# Designing a minibinder for a bacterial rhodanese domain-containing protein

The target is a bacterial rhodanese domain-containing protein.

Target sequence: MKSFIDLLDEANAEIKTITVKELELIINQPGVTIIDVQSKDVISKSGMIPNAIHANRGFLEFYADQRENNPFRIKEIDSSKKIIIYCGAGGQGALATKTLQDMGFSDVSNLQGGSEAWIKAGNKLV

Starting binder sequence: SSRAAREVDAVERRYSDNEASEIMMGLLAPLLVQVARLEDAGDTAGLQRFKDANREDFEALKEFFGRRKDRSELARNFYEWLKRLLQ

Every structure and binding outcome here is a computed prediction, untested by experiment.

## Helix 2 and its partners

The first candidate makes Met25→Glu and Gly66→Lys in the parent, here the starting binder. Met25, on helix 2, lies against the target's Phe59, Tyr63 and Phe72, while Gly66, on helix 3, has no lasting contact. In this binder, the pair leaves predicted binding about the same, so the parent stays. Glu25 hydrogen-bonds to target Tyr63, binder Ala29 reaches target Phe59, and Lys66 stays uninvolved. These gains may offset the lost methionine packing.

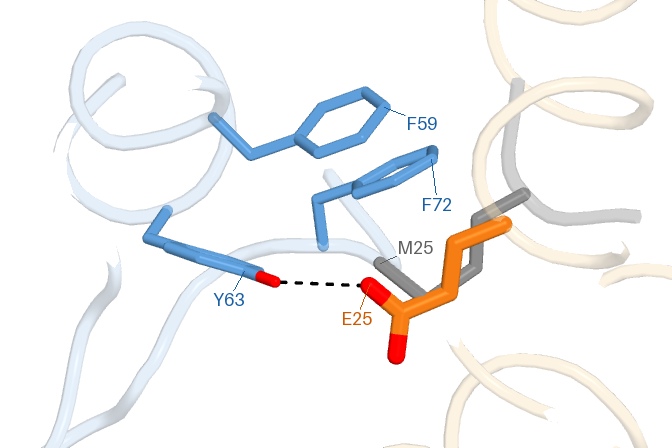
Met25→Glu beside target Phe59, Tyr63 and Phe72, with the old side chain gray, the new one orange and target residues blue. The close-ups each come from a single predicted structure, whose polar contacts are dashed; the text counts only contacts that most of the models share.

Next come Leu28→Ile, Asp40→Glu and Arg84→Lys. Leu28 has no stable partner, Asp40 forms a salt bridge with target Arg67, and Arg84, on helix 4, hydrogen-bonds to target Asn69. The mutations appear to impair predicted binding. Ile28 grazes target Phe72, Glu40 only brushes Arg67, Lys84 loses the hydrogen bond, and binder Val33 leaves target Phe62. Both charges are conserved, so side-chain geometry probably matters too.

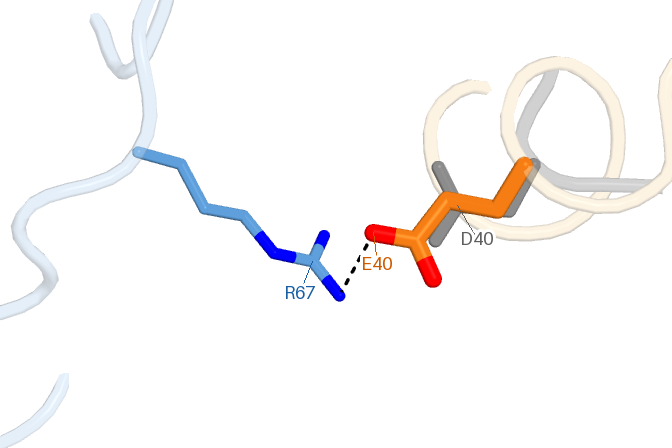
Asp40→Glu beside target Arg67.

The third candidate combines Leu28→Val, Leu32→Met and Asp40→Asn. Leu32 rests on target Pro71 and Phe72, between the uninvolved Leu28 and the salt-bridging Asp40. This variant is predicted to be a worse binder than the parent. It cannot be placed reliably, so its contacts are unknown. Asparagine lacks the charge that attracts Arg67, which is one plausible cause.

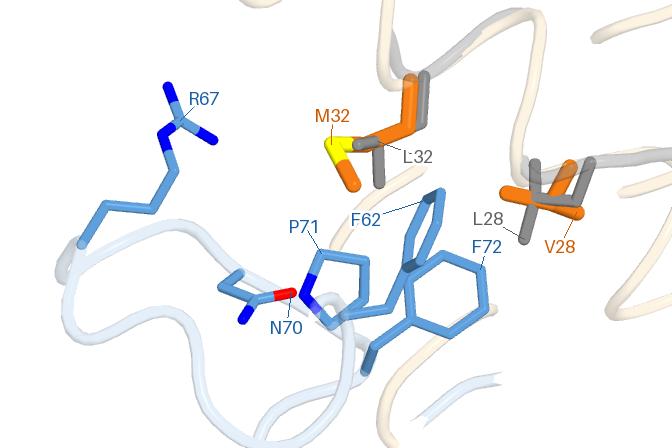
Leu32→Met and Leu28→Val near target Phe62, Arg67, Pro71 and Phe72.

Ala29→Phe, Asp40→Tyr and Asn77→Val replace residues touching the target's Phe62, Arg67 and Pro71, respectively. If we introduce them, what we see in the prediction is much looser binding. No dependable pose emerges. A ring in place of alanine may crowd the interface, and tyrosine cannot keep the salt bridge.

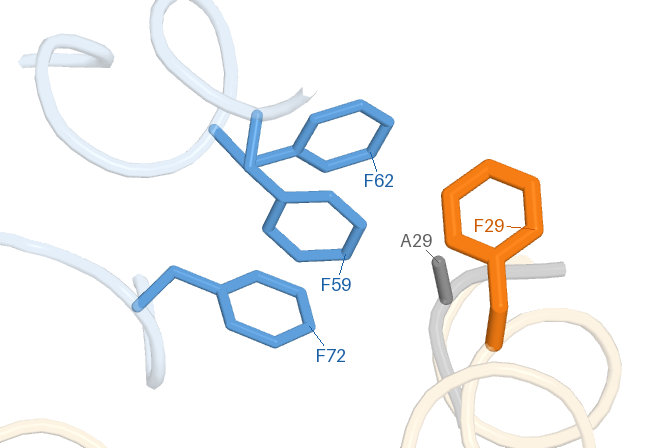
Ala29→Phe near target Phe59, Phe62 and Phe72.

Leu32→Glu, Asp40→Thr and Asn77→His again change the binder's contact with Arg67, along with residues lying against target Pro71. Once they are made, the modelled interaction is severely undermined. The binder's position is uncertain, but pressing a carboxylate against Pro71 and Phe72 would likely be costly, because it must shed water without gaining a charged partner.

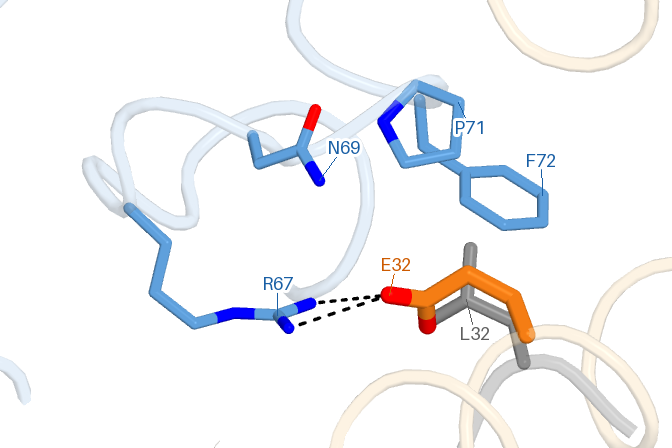
Leu32→Glu near target Arg67, Asn69, Pro71 and Phe72.

## Helix 4 and the Pro71–Phe72 loop

The next candidate pairs Val33→Leu, at the contact with target Phe62, with Arg84→Trp, at the hydrogen bond to target Asn69. The prediction flags a possible affinity loss. Both replacements are bulkier and may fit poorly, though no trustworthy pose is available to show it.

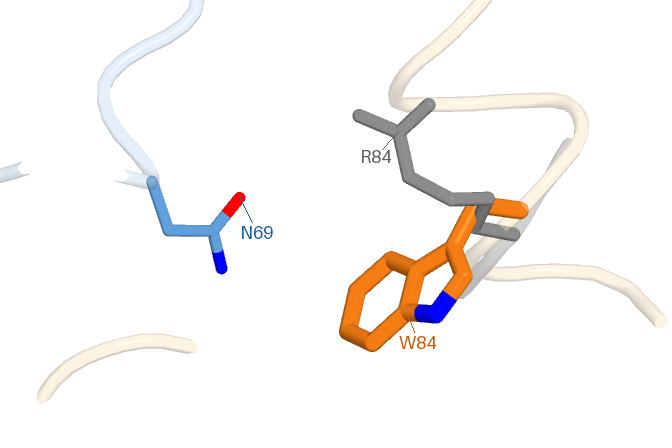
Arg84→Trp beside target Asn69.

Gly26→Thr changes a residue that skims target Phe59, and Trp81→Ile changes one lying against target Pro71. In this binder, the pair sharply reduces predicted binding, and the pose is unresolved. Aromatic faces stack well on proline rings, so losing the tryptophan is a reasonable suspect, although Thr26 may contribute.

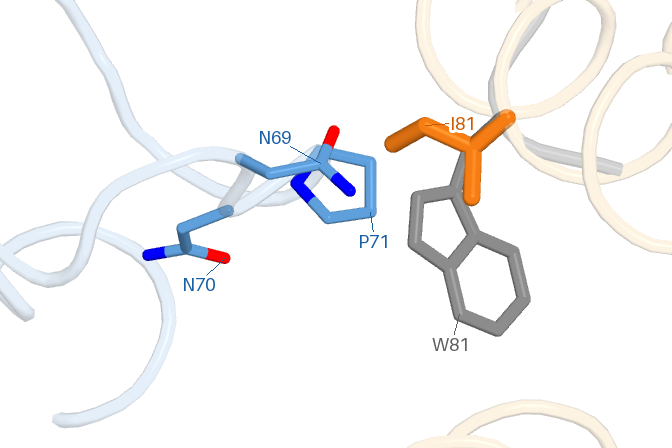
Trp81→Ile near target Asn69, Asn70 and Pro71, with the variant laid onto the parent's pose.

Now consider Glu22→Asp, Met25→Leu and Phe78→Trp. Glu22 has no persistent contact, Met25 meets the target's aromatic patch, and Phe78 sits against target Pro71 and Phe72. Together they appear to impair modelled binding greatly. No convincing complex forms. The larger ring may not fit at 78, but either helix 2 mutation could also be responsible.

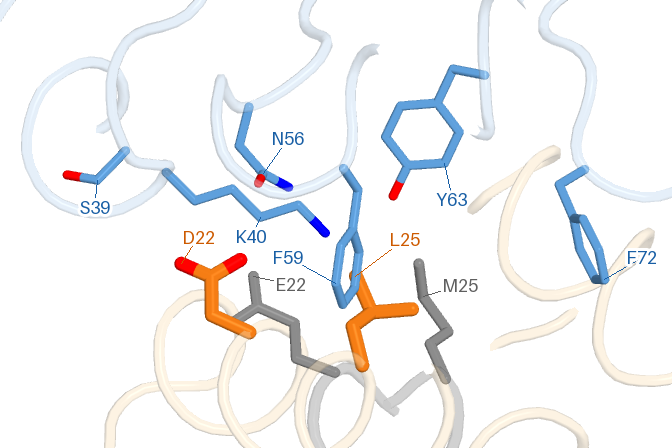
Met25→Leu and Glu22→Asp near target Lys40, Phe59, Tyr63 and Phe72.

Met25→Gln and Phe78→Tyr add polar groups at two binder positions that both touch target Phe72. This variant is a worse predicted binder than the parent. Gln25 meets target Phe59 and Tyr63, hydrogen-bonding to the latter, but leaves Phe72. Tyr78 keeps the old ring's partners, while binder Ala29 gains Phe59 and Val33 loses Phe62. Burying the tyrosine hydroxyl may carry a cost, though the contacts do not settle this.

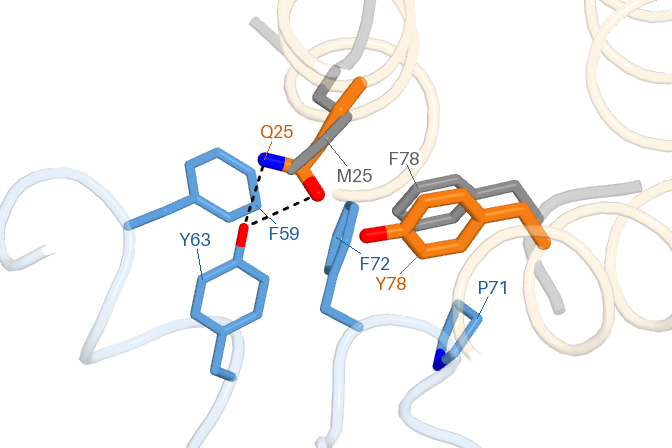
Met25→Gln and Phe78→Tyr with target Phe59, Tyr63, Pro71 and Phe72.

The following candidate carries Ala36→Gln, Leu74→Val and Phe78→Ile. Ala36 just reaches target Arg67, Leu74 leans on target Phe72, and Phe78 covers Pro71 and Phe72. If we introduce all three, predicted binding holds about steady, and the parent stays. Val74 and Ile78 retain their partners, suggesting that smaller hydrophobic groups suffice, and Gln36 grazes target Arg67 and Asn69. Binder Glu73 settles against target Lys75, but Val33 loses Phe62, and binder Glu19 and Glu73 approach the like charges of target Asp41 and Glu76.

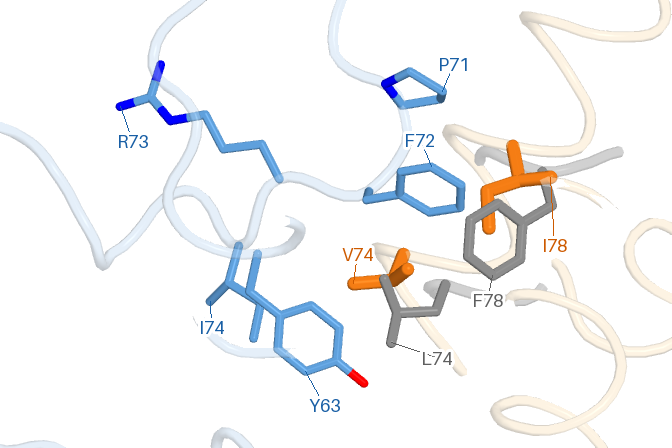
Leu74→Val and Phe78→Ile near target Tyr63, Pro71 and Phe72.

Asp40→Gln and Phe78→Leu alter the salt bridge to target Arg67 and the ring against the target's Pro71–Phe72 loop. Once they are made, the computed interaction is undermined, with no reliable pose. Leucine resembles the isoleucine just tolerated, so suspicion falls more on losing Asp40.

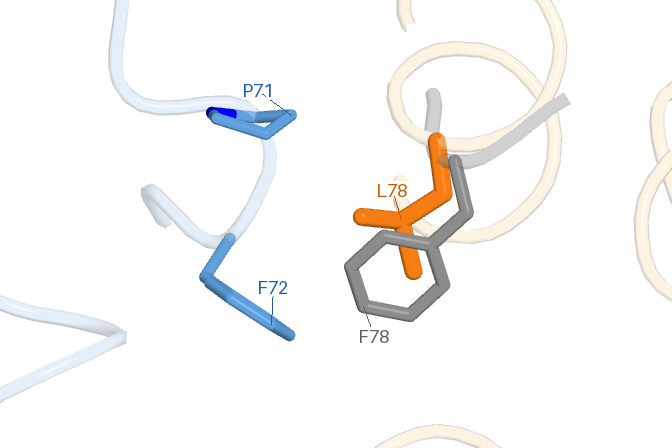
Phe78→Leu beside target Pro71 and Phe72.

Glu22→Lys reverses a charge with no regular target partner, and Phe78→His changes that same ring. The prediction flags a large possible affinity loss. The binder finds no well-defined placement. Histidine may suit the nonpolar loop surface poorly, but the charge reversal could matter as well.

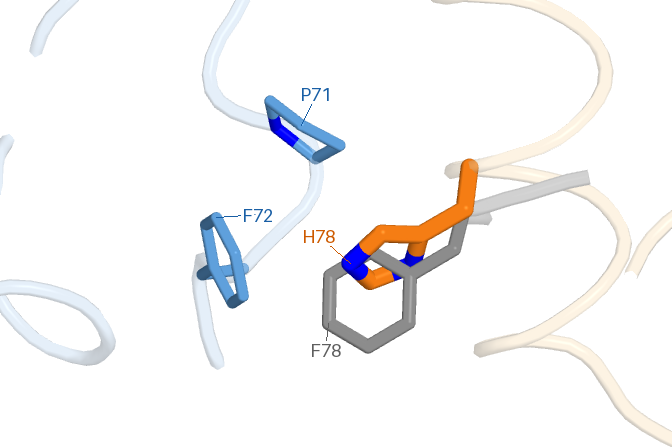
Phe78→His beside target Pro71 and Phe72.

## Around Phe59, Phe62 and Phe72

Asn18→Asp, Gly26→Met and Ala29→Val all lie on helix 2. Asn18 rests against target Lys40, Gly26 skims Phe59, and Ala29 touches Phe62. In this binder, they scarcely alter predicted binding and are not kept. Asp18 adds a salt bridge to Lys40, Met26 lies against Phe59, and Val29 meets Phe59, Phe62 and Phe72, while binder Val33 loses Phe62. The added bulk may offset the gains, a reminder that more contacts need not mean a better interface.

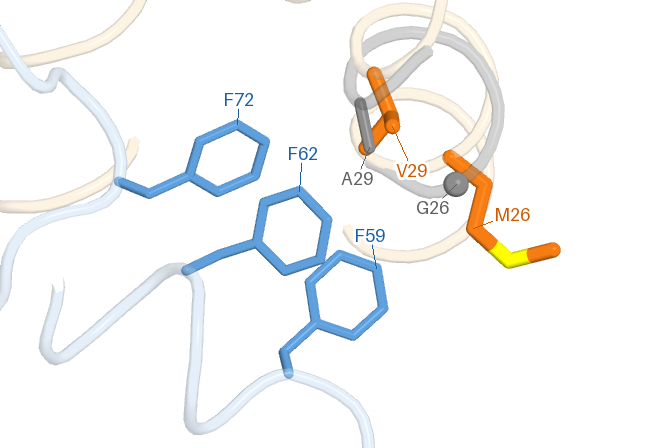
Ala29→Val and Gly26→Met with target Phe59, Phe62 and Phe72.

Met25→Leu and Phe78→Leu now appear together, replacing the methionine on the target's aromatic patch and the ring on its loop. The pair appears to impair predicted binding. Leu78 keeps Pro71 and Phe72, and Leu25 keeps Phe59 and Phe72 but misses Tyr63. Binder Ala29 gains Phe59, while Asn77 slips off Pro71. Branched leucine may reach Tyr63 less easily than the longer, flexible side chains tried at 25.

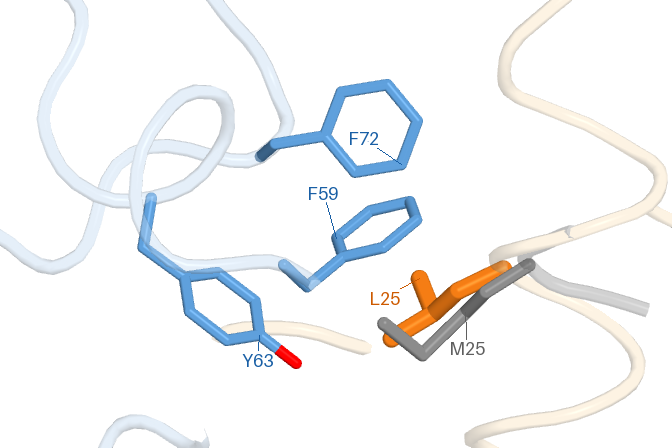
Met25→Leu near target Phe59, Tyr63 and Phe72.

Phe78→Leu returns with Arg84→Asn, changing the residues that meet target Pro71, Phe72 and Asn69. This variant is predicted to bind about as well as the parent, which stays. Leu78 holds its partners, although Asn84 has none and binder Val33 and Asn77 lose theirs. The Asn69 hydrogen bond therefore looks dispensable, and the earlier losses involving Leu78 probably depend on the accompanying mutations.

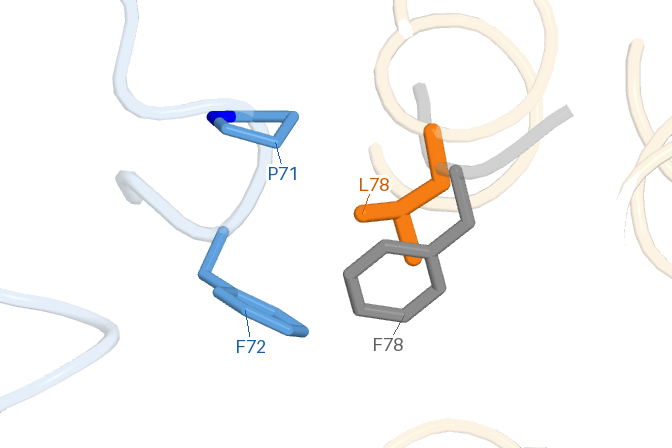
Phe78→Leu with target Pro71 and Phe72.

## Lys40, Tyr63 and the Arg67 loop

Asn18→Asp is next paired with Leu74→Gln. In the parent, these residues lie against target Lys40 and Phe72, respectively. If we introduce both, we see tighter predicted binding, and this candidate becomes the parent. Asp18 again forms the salt bridge to Lys40. Gln74 leaves Phe72 and lightly touches Tyr63, and binder Asn77 loses Pro71. The charge pair is the most visible explanation, but it also appeared in a neutral candidate, so Gln74 may share the credit.

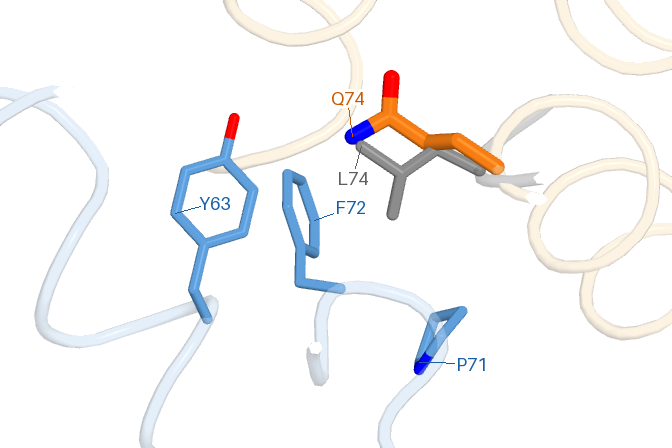
Leu74→Gln near target Tyr63, Pro71 and Phe72.

The new parent receives Met25→Gln, Ala36→Trp and Arg76→Ala. Met25 lies on the target's aromatic patch, Ala36 just reaches target Arg67, and Arg76 has no consistent contact. Once these are made, the modelled interaction is greatly strengthened, and all three are carried forward. Gln25 hydrogen-bonds to Tyr63 and touches Phe72, Trp36 lies against target Arg67 and Asn70, and Ala76 remains uninvolved. Binder Glu39 gains a salt bridge to Arg67, and Asn77 returns to Pro71. Tryptophan's broad face suits arginine's flat, charged end and may position it for Glu39. Since Gln25 also occurred in a weaker candidate, Trp36 is the tempting explanation, but it is never tested alone.

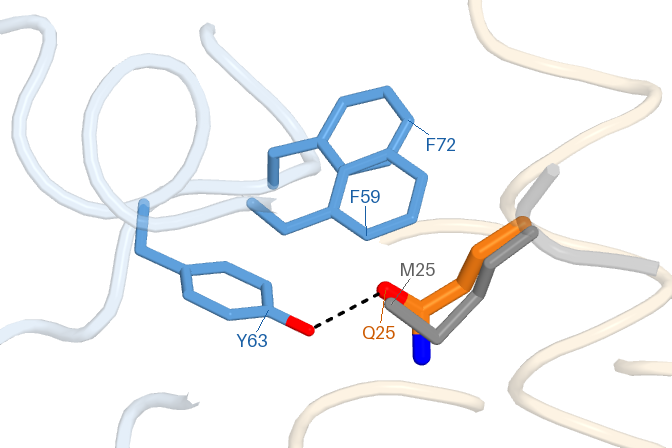
Met25→Gln with target Phe59, Tyr63 and Phe72.

Ala20→Leu and Phe78→Arg change a residue with no lasting target contact and the ring against target Pro71 and Phe72. The prediction flags little or no change in affinity, so the parent stays. Leu20 finds no partner, while Arg78 keeps both loop contacts. Its hydrocarbon stem may stand in for the ring, at least in this parent.

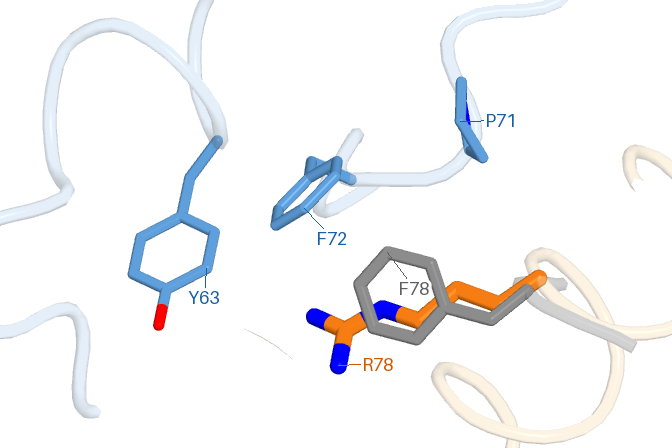
Phe78→Arg near target Tyr63, Pro71 and Phe72.

## What this target wants from a binder

The best design carries Asn18→Asp, Met25→Gln, Ala36→Trp, Leu74→Gln and Arg76→Ala. It is predicted to bind far better than the starting binder, with a confidently modelled interface.

Final binder sequence: SSRAAREVDAVERRYSDDEASEIMQGLLAPLLVQVWRLEDAGDTAGLQRFKDANREDFEALKEFFGRRKDRSEQAANFYEWLKRLLQ

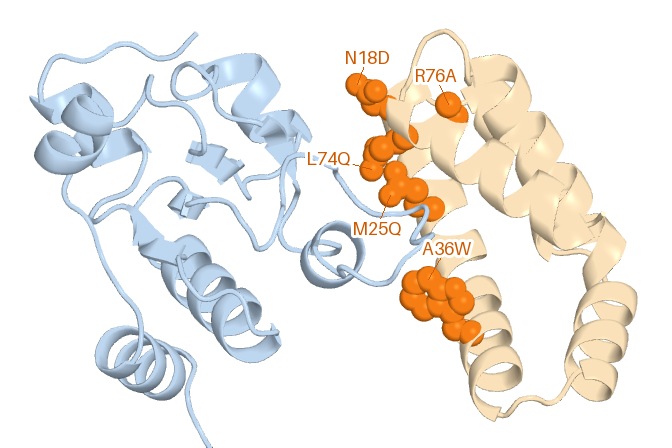
The final complex, with the target pale blue, the binder pale orange and side chains that differ from the start as orange spheres.

The predictions favor a largely nonpolar center. Binder Leu28, Leu32, Asn77, Phe78 and Trp81 cover the target's Pro71–Phe72 loop, while the small Ala29 and Val33 meet Phe62, with Ala29 also touching Phe59. Position 25 seems to suit a long, unbranched side chain that reaches target Tyr63, as glutamine does with a hydrogen bond.

Around this center, they favor acids facing the target's basic residues: Asp18 for Lys40, Glu39 and Asp40 for Arg67, and Glu73 for Lys75. Trp36 adds an aromatic face against Arg67. Position 74 can be polar, and position 78 tolerates leucine, isoleucine or arginine in some combinations.

Because mutations always come in groups, the warnings are inferences. Every candidate replacing binder Asp40 has weaker predicted binding, even with glutamate. The predictions also argue against replacing Leu32 or Trp81, and against phenylalanine at 29, leucine at 25, or tryptophan, tyrosine or histidine at 78.